The starting design was a 93-residue minibinder against PqqD, a pyrroloquinoline quinone biosynthesis protein from an unclassified Candidatus Omnitrophota bacterium. All structures and effects described here came from models, and none was checked by experiment.

Target sequence: MVSLENKFIRNNDIAWRVIDGEALVVSPKDSLIYPLNDVGARIWELLDGKRTVSDIASIICGEFEGDGKAIQDDVMDFIEDLSKAGLVNGAS

Starting binder: QKIKKYKPVKIYRFQIIFKKDDGNILYIRNLDNGDVFEFDPEEFDEDGELNEDDIRYPRVASPESVDIIRRFIKLFIKKFRYILELLEKMLKR

A model of the two together, with the target as the first chain:
């Protein structure tokens, strides 16, 4: 469902904080906490409605050493999961 | 800026339950697999380090799940007051 040309923005109702390069994301509607590792925290910070999924994947590929195709696939899957959890919304 | 190794990203959903009558024992439930972890915040130091004799780990959890939970508890205790305040503001009705 997520395409590389889509843009996503963090839901304004979600509280979050970056702690030592990692993140805790809090969804009050679900009473859930979502810990994110350093890669996930970085992706989360980039979800500002101004960057496409492709842009985010490119930035992650530049900041982390790894297989670019695998990174792109992971970023797409991760953003889809965030969207399904109500943590981000599509932007246009 | 120094390039770090890429680590896979996954979403983990944790529910935290406070039990006032139980001496402030906290229960953390992983909603994806049903594992429940129990800990007493007073048994952790300010940096969230565990005393090996005070650890109560689920016997069914994989080593990967235990590692994730340890990192989560460490971050949670380190920022516990701030996170609790956020939760209270968001859940007030």
């Amino acid at each position: 469902m997520v395409s590389l040309e889509n843009k996503f923005i963090r839901n304004n109702d979600i509280a979050w904080r970056v702690i030592d390069g990692e993140a805790l994301v809090v969804s009050p509607k679900d009473s859930l906490i979502y810990p994110l590792n350093d890669v996930g925290a970085r992706i989360w910070e980039l979800l500002d409605g101004k960057r496409t999924v492709s842009d985010i994947a490119s930035i992650i590929c530049g900041e982390f050493e790894g297989d670019g195709k695998a990174i792109q696939d992971d970023v797409m899957d991760f953003i889809e999961d965030l969207s399904k959890a109500g943590l981000v919304n599509g932007a246009s | 800026q120094k390039i770090k190794k890429y680590k896979p990203v996954k979403i983990y959903r944790f529910q935290i339950i406070f039990k006032k009558d139980d001496g402030n024992i906290l229960y953390i439930r992983n909603l994806d697999n049903g594992d429940v972890f129990e800990f007493d915040p007073e048994e952790f130091d300010e940096d969230g380090e565990l005393n090996e004799d005070d650890i109560r780990y689920p016997r069914v959890a994989s080593p990967e799940s235990v590692d994730i939970i340890r990192r989560f508890i460490k971050l949670f205790i380190k920022k516990f007051r701030y996170i609790l305040e956020l939760l209270e503001k968001m859940l007030k009705r």

The binder's N-terminal loop lay across the target's helices, with its Tyr6, Val9 and Ile11 against largely hydrophobic surfaces. Its first strand paired with the target's backbone at Ile33, and its helix covered the target's sheet around Arg17, Ile19, Leu24 and Val26. Each mutant was compared with the baseline, the best design up to that point. Replacements always refer to binder residues.

## Mutant 1

In p.Val9His + p.Phe14His + p.Ile83Arg + p.Leu87Arg, Val9 had touched the target's Val39, Ile43, Asp74 and Phe78, and Phe14 its Ile33 and Pro35. The helix residues Ile83 and Leu87 had lain near its Leu24 and Val26, respectively. The mutant was a far poorer predicted binder and could not be placed reliably. Polar groups probably suited these greasy surfaces badly.

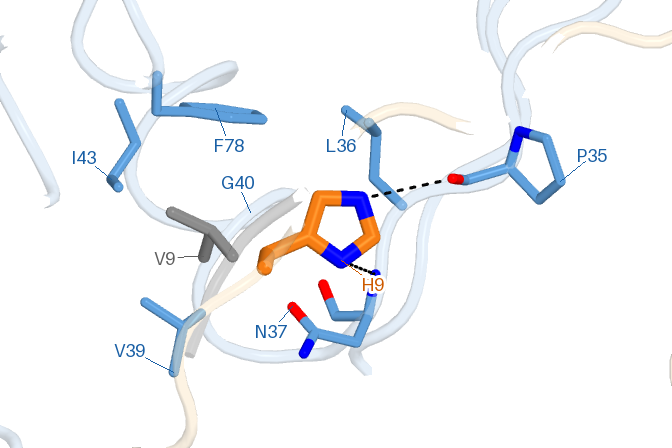
The p.Val9His site, with the old side chain gray, the new one orange, and target residues including Val39, Ile43 and Phe78 blue. The close-ups each come from a single predicted structure, whose polar contacts are dashed; only those that persist from model to model count as bonds in the text.

## Mutant 2

The set p.Arg13Lys + p.Gln15Gly + p.Phe72Asn + p.Tyr82Phe altered residues touching, in order, the target's Tyr34, Leu32, the Leu24/Ile33/Pro35 patch and Arg17. The predicted effect was strongly negative, and no dependable complex emerged. Glycine may have loosened the strand, or asparagine left the hydrophobic patch uncovered.

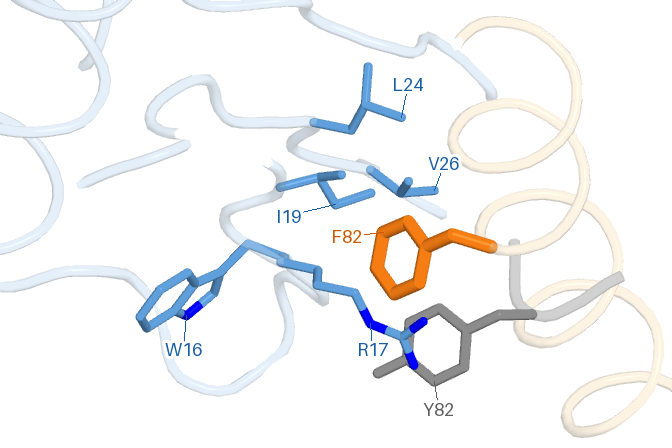
The p.Tyr82Phe site with the target's Trp16, Arg17 and Val26.

## Mutant 3

In p.Ile11Leu + p.Lys19Arg + p.Lys79Phe + p.Tyr82Phe, Ile11 had sat among the target's Tyr34, Phe78, Asp81 and Leu82, while Lys19 had no lasting partner. On the helix, Lys79 had touched target Ile19 and Tyr82 had hydrogen-bonded to target Arg17. The combination was computed to be favorable and became the baseline.

Leu11 additionally reached the target's Leu87. Phe79 spread over its Arg17, Val18, Ile19, Ala23 and Leu24, and Phe82 over its Ala15, Trp16, Arg17 and Val26. Broader nonpolar burial plausibly outweighed the loss of the hydrogen bond and of binder Lys78's salt bridge to target Asp20.

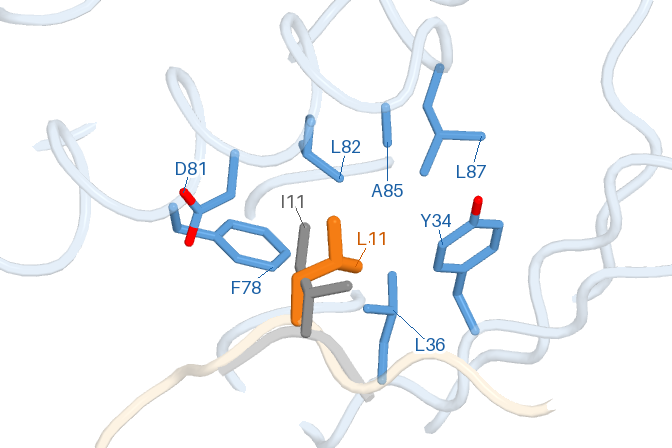
The p.Ile11Leu site with the target's Tyr34, Phe78, Leu82 and Leu87.

## Mutant 4

Before p.Lys4Ser + p.Leu86Val, the loop residue Lys4 had met the target's Phe64 and Glu65 backbone, and the helix residue Leu86 its Ala15 and Val26. The pair was predicted to strengthen binding greatly and was carried forward.

Ser4 kept both interactions, and Val86 kept only Val26. The binder's Phe14, Ile28 and Phe76 closed around target Ile33 as its Phe72 withdrew. Smaller side chains may have allowed closer seating, though neither replacement was isolated.

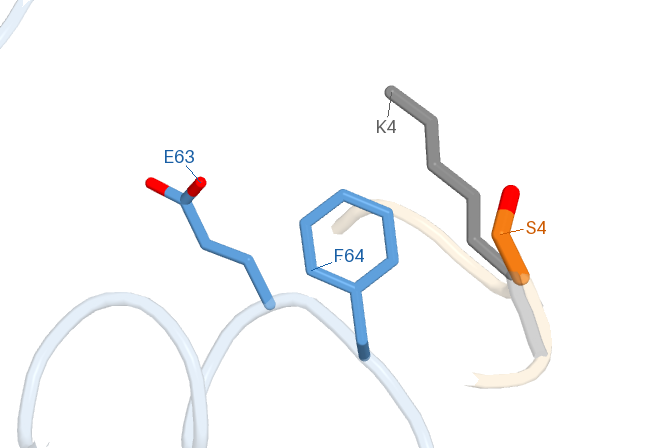
The p.Lys4Ser site with the target's Glu63 and Phe64.

## Mutant 5

The replacements p.Lys7Pro + p.Gln15Val + p.Leu75Lys + p.Phe76Tyr involved a salt bridge to the target's Asp38 and contacts with its Leu32, Pro35 and Ile33, respectively. By the model, this mutant was much less likely to bind, and its position was uncertain. Losing the charge pair or adding polar groups to the helix face could each have contributed.

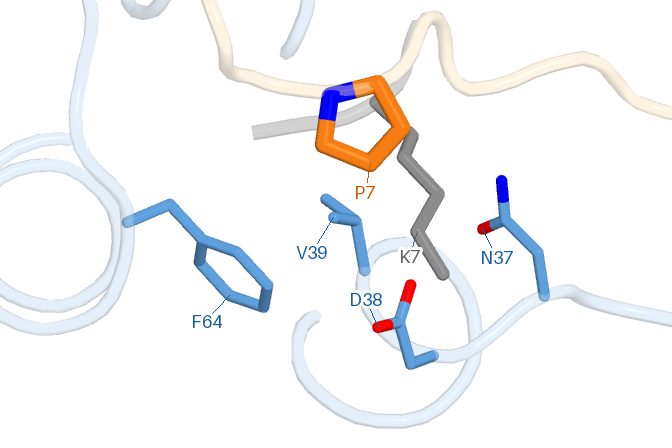
The p.Lys7Pro site with the target's Asn37, Asp38 and Val39.

## Mutant 6

In p.Ile3Pro + p.Ile17Gln, the loop residue Ile3 had only grazed target Glu65, and the strand residue Ile17 had no regular partner. The result was a better predicted binder and became the baseline.

Pro3 rested against target Glu65, Gln17 stayed clear, and binder Ile16 gained contact with target Ser31. Proline may have stiffened the loop, although its share of the gain was unresolved.

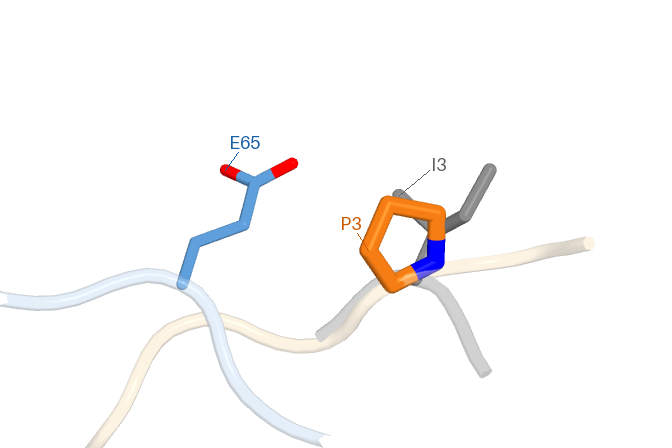
The p.Ile3Pro site with the target's Glu65.

## Mutant 7

In p.Tyr6Met + p.Leu31Phe + p.Phe82Asn + p.Ile83Ala, Tyr6 had nestled among the target's Val39, Ile60, Phe64 and Ile71 while hydrogen-bonding to its Asp74. Leu31 had brushed target Leu32, Phe82 had covered the sheet, and Ile83 had touched target Leu24. The set was computed to be highly unfavorable.

Met6 lost the target's Ile60 and Asp74, Asn82 made only a hydrogen bond to its Arg17, and Ala83 fell out of contact. Phe31's closer fit against target Leu32 apparently could not offset the lost packing.

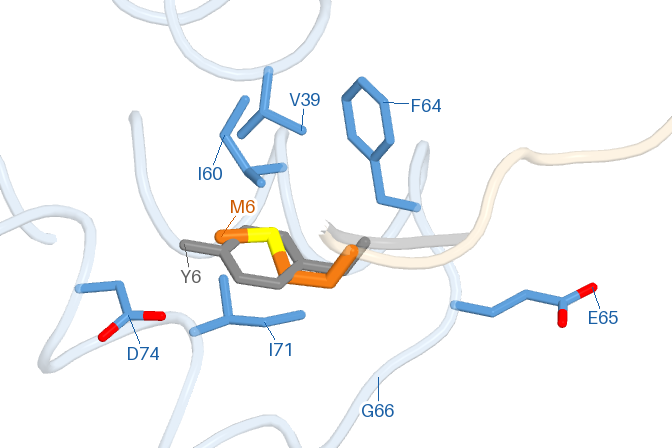
The p.Tyr6Met site with the target's Val39, Ile60, Phe64 and Asp74.

## Mutant 8

The pair p.Lys7Asp + p.Leu75Ile changed the partners of the target's Asp38 and Pro35. It was predicted to weaken binding sharply. Asp7 lost the salt bridge and was probably repelled by that acidic neighbor. Ile75 still touched target Pro35, but binder Tyr12 no longer did.

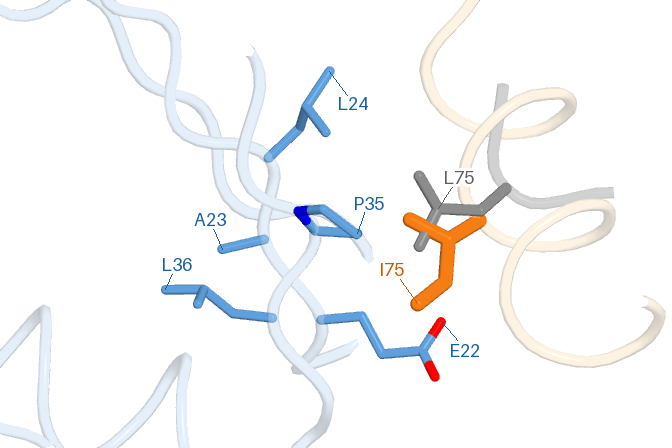
The p.Leu75Ile site with the target's Glu22, Leu24 and Pro35.

## Mutant 9

Neither the loop lysine nor the helix lysine in p.Lys20Ile + p.Lys74Arg had engaged the target consistently. The mutant was a much poorer predicted binder. Both new side chains also stayed off the target, so the contacts left the drop unexplained.

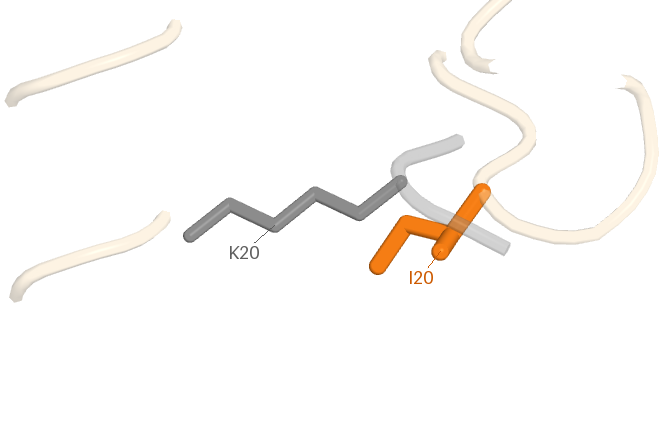
The p.Lys20Ile site, with no target residue near enough to draw.

## Mutant 10

Both replacements in p.Lys5Glu + p.Glu42Ser lay in loops, where Lys5 had skimmed the target's Phe64 and Glu65 and Glu42 had no stable partner. The predicted effect was negative. Contacts at both sites were unchanged, though an acid near target Glu65 may have been unwelcome.

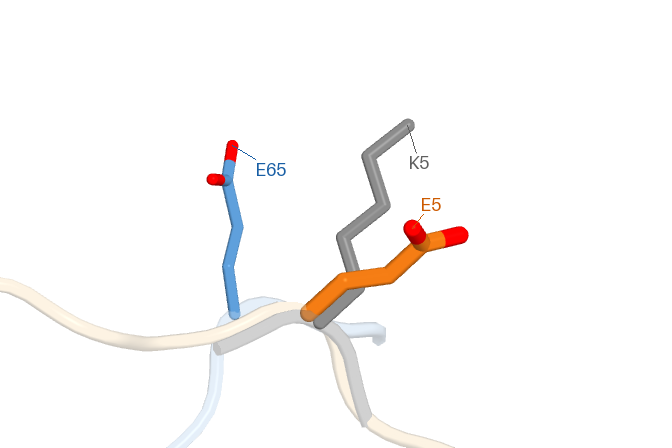
The p.Lys5Glu site with the target's Glu65.

## Mutant 11

In p.Lys20Ile + p.Leu75Ile, Lys20 had been free of the target and Leu75 had leaned on its Pro35. The model made this mutant far less likely to bind. Ile20 remained free and Ile75 added target Glu22, but binder Tyr12 again left target Pro35. Isoleucine's branching near the backbone may have disturbed the local fit.

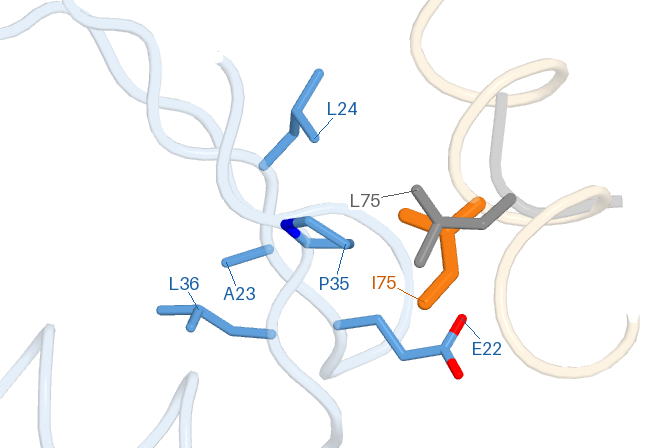
The p.Leu75Ile site with the target's Glu22, Ala23 and Pro35.

## Mutant 12

Before p.Tyr6Arg + p.Glu85Lys, Tyr6 had filled the pocket by target Phe64, and Glu85 on the helix had formed a salt bridge with target Arg17. Binding was predicted to weaken greatly.

Arg6 kept the backbone bond to target Glu65 and paired with target Asp74, but gave up the hydrophobic packing. Lys85 lost its partner. The new salt bridge seemed poor compensation for both losses.

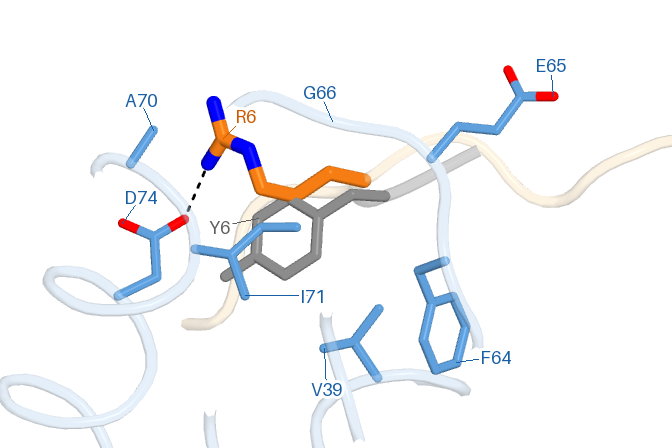
The p.Tyr6Arg site with the target's Val39, Phe64, Ile71 and Asp74.

## Mutant 13

In p.Lys7Arg + p.Phe14Ile + p.Ile16Ser + p.Phe79Lys, Lys7 had paired with target Asp38, and Phe14 and Ile16 with the target's strand at Ile33 and Ser31. Phe79 had covered the sheet around target Ile19 and Leu24. The computed effect was very unfavorable, with no trustworthy binding arrangement. Since arginine preserved the charge, reduced hydrophobic cover seemed the likelier cause.

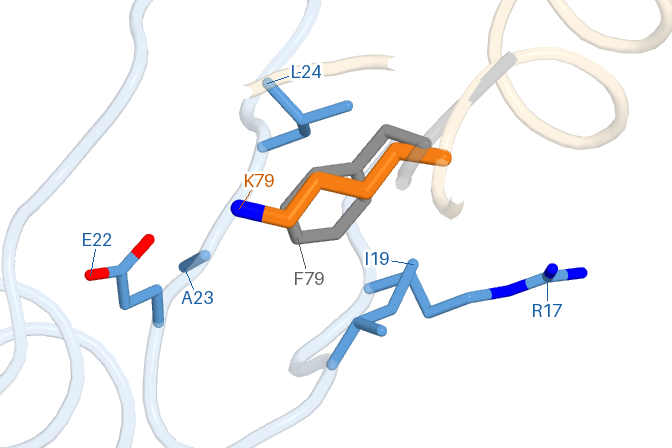
The p.Phe79Lys site with the target's Arg17, Ile19 and Leu24.

## Mutant 14

The pair p.Lys5Glu + p.Lys74Arg replaced one lysine on the fringe of the target's Phe64 and Glu65 and another without steady contact. This was a far poorer predicted binder. Neither site changed partners, and the size of the loss had no evident structural explanation.

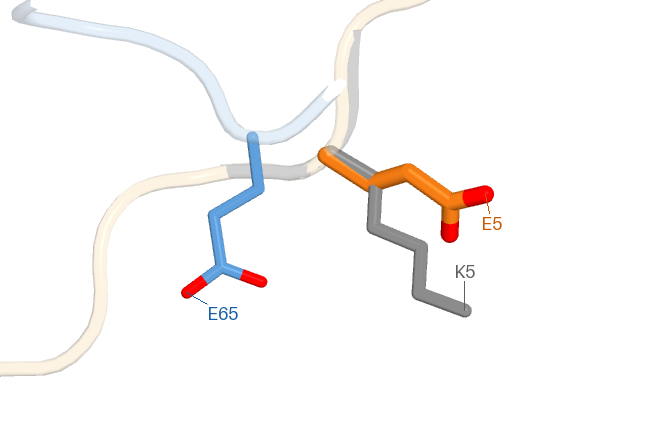
The p.Lys5Glu site beside the target's Glu65.

## Mutant 15

In p.Lys74Arg + p.Leu75Ile, adjacent helix residues changed, of which only Leu75 had touched the target, at Pro35. The predicted effect was negative. Ile75 held that contact and Arg74 made none. Binder Tyr12 lost target Pro35, as in every mutant carrying Ile75, suggesting that leucine's shape mattered.

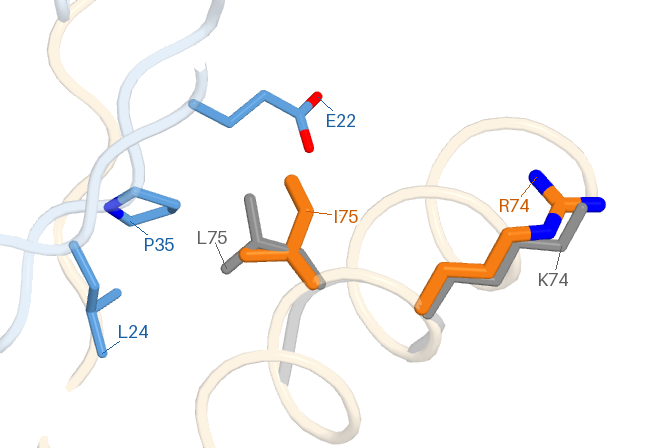
The p.Leu75Ile and p.Lys74Arg sites with the target's Glu22, Leu24 and Pro35.

## Mutant 16

In p.Tyr6Arg + p.Lys7Glu + p.Phe14Trp + p.Ile28Thr, Tyr6 had occupied the target's Phe64 pocket and Lys7 had paired with its Asp38. Phe14 and the second-strand residue Ile28 had both touched its Ile33. The mutant was much less likely to bind, by the model.

Trp14 preserved the earlier contacts, but Arg6 disengaged, Glu7 only brushed target Asn37, and Thr28 hardly reached target Ile33. Release of the loop was probably the main cost.

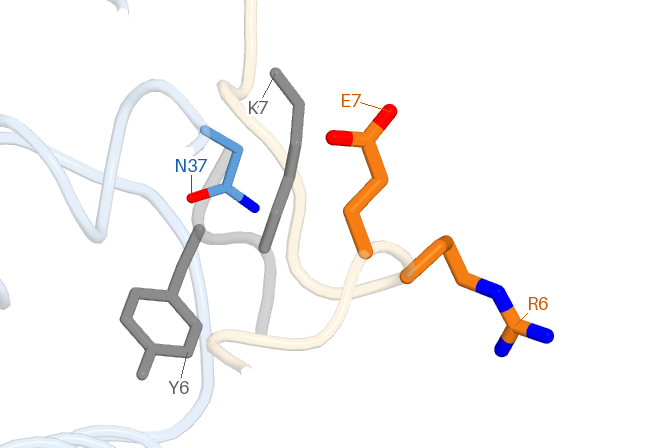
The p.Tyr6Arg and p.Lys7Glu sites near the target's Asn37, with the old binder laid onto the new pose.

## What the predictions favored

Mutant 6 was the best design overall, a far better predicted binder than the start, with a confidently modelled interface. It carried p.Ile3Pro + p.Lys4Ser + p.Ile11Leu + p.Ile17Gln + p.Lys19Arg + p.Lys79Phe + p.Tyr82Phe + p.Leu86Val.

Final binder: QKPSKYKPVKLYRFQIQFRKDDGNILYIRNLDNGDVFEFDPEEFDEDGELNEDDIRYPRVASPESVDIIRRFIKLFIKFFRFILEVLEKMLKR

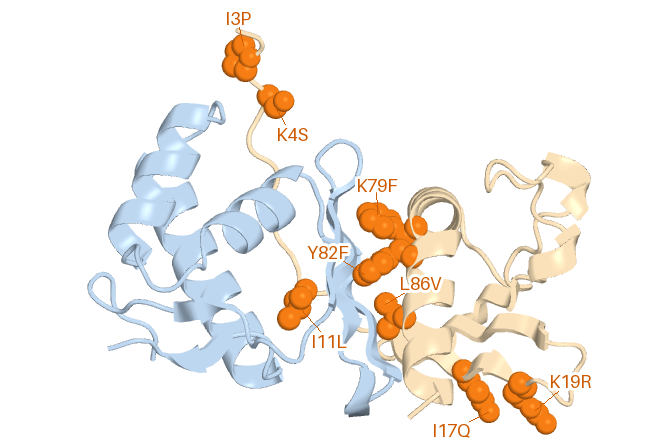
The final complex, with the target pale blue, the binder pale orange and the side chains that differ from the start as orange spheres.

Because replacements always came in groups, preferences at single positions remained inferences. Against the target's helices, the predictions favored the binder's Tyr6, whose ring filled the Phe64 pocket while its hydroxyl reached Asp74. They also favored a positive Lys7 beside target Asp38, and aliphatic Val9 and Leu11 against target Phe78.

In the center, they favored backbone pairing through the binder's Phe14 and Ile16, with its nonpolar Ile28 and Phe76 around target Ile33 and its Leu75 on target Pro35. Over the target's sheet, the preferred binder had aromatic Phe79 and Phe82, compact Val86, and an acidic Glu85 facing target Arg17.

The models argued against polar or much smaller side chains at the main hydrophobic contacts, acids at binder positions 5 and 7, and isoleucine at 75. Even mutants confined to the peripheral binder lysines 20 and 74 were predicted to bind much more weakly, so lack of contact did not make a position safe to change.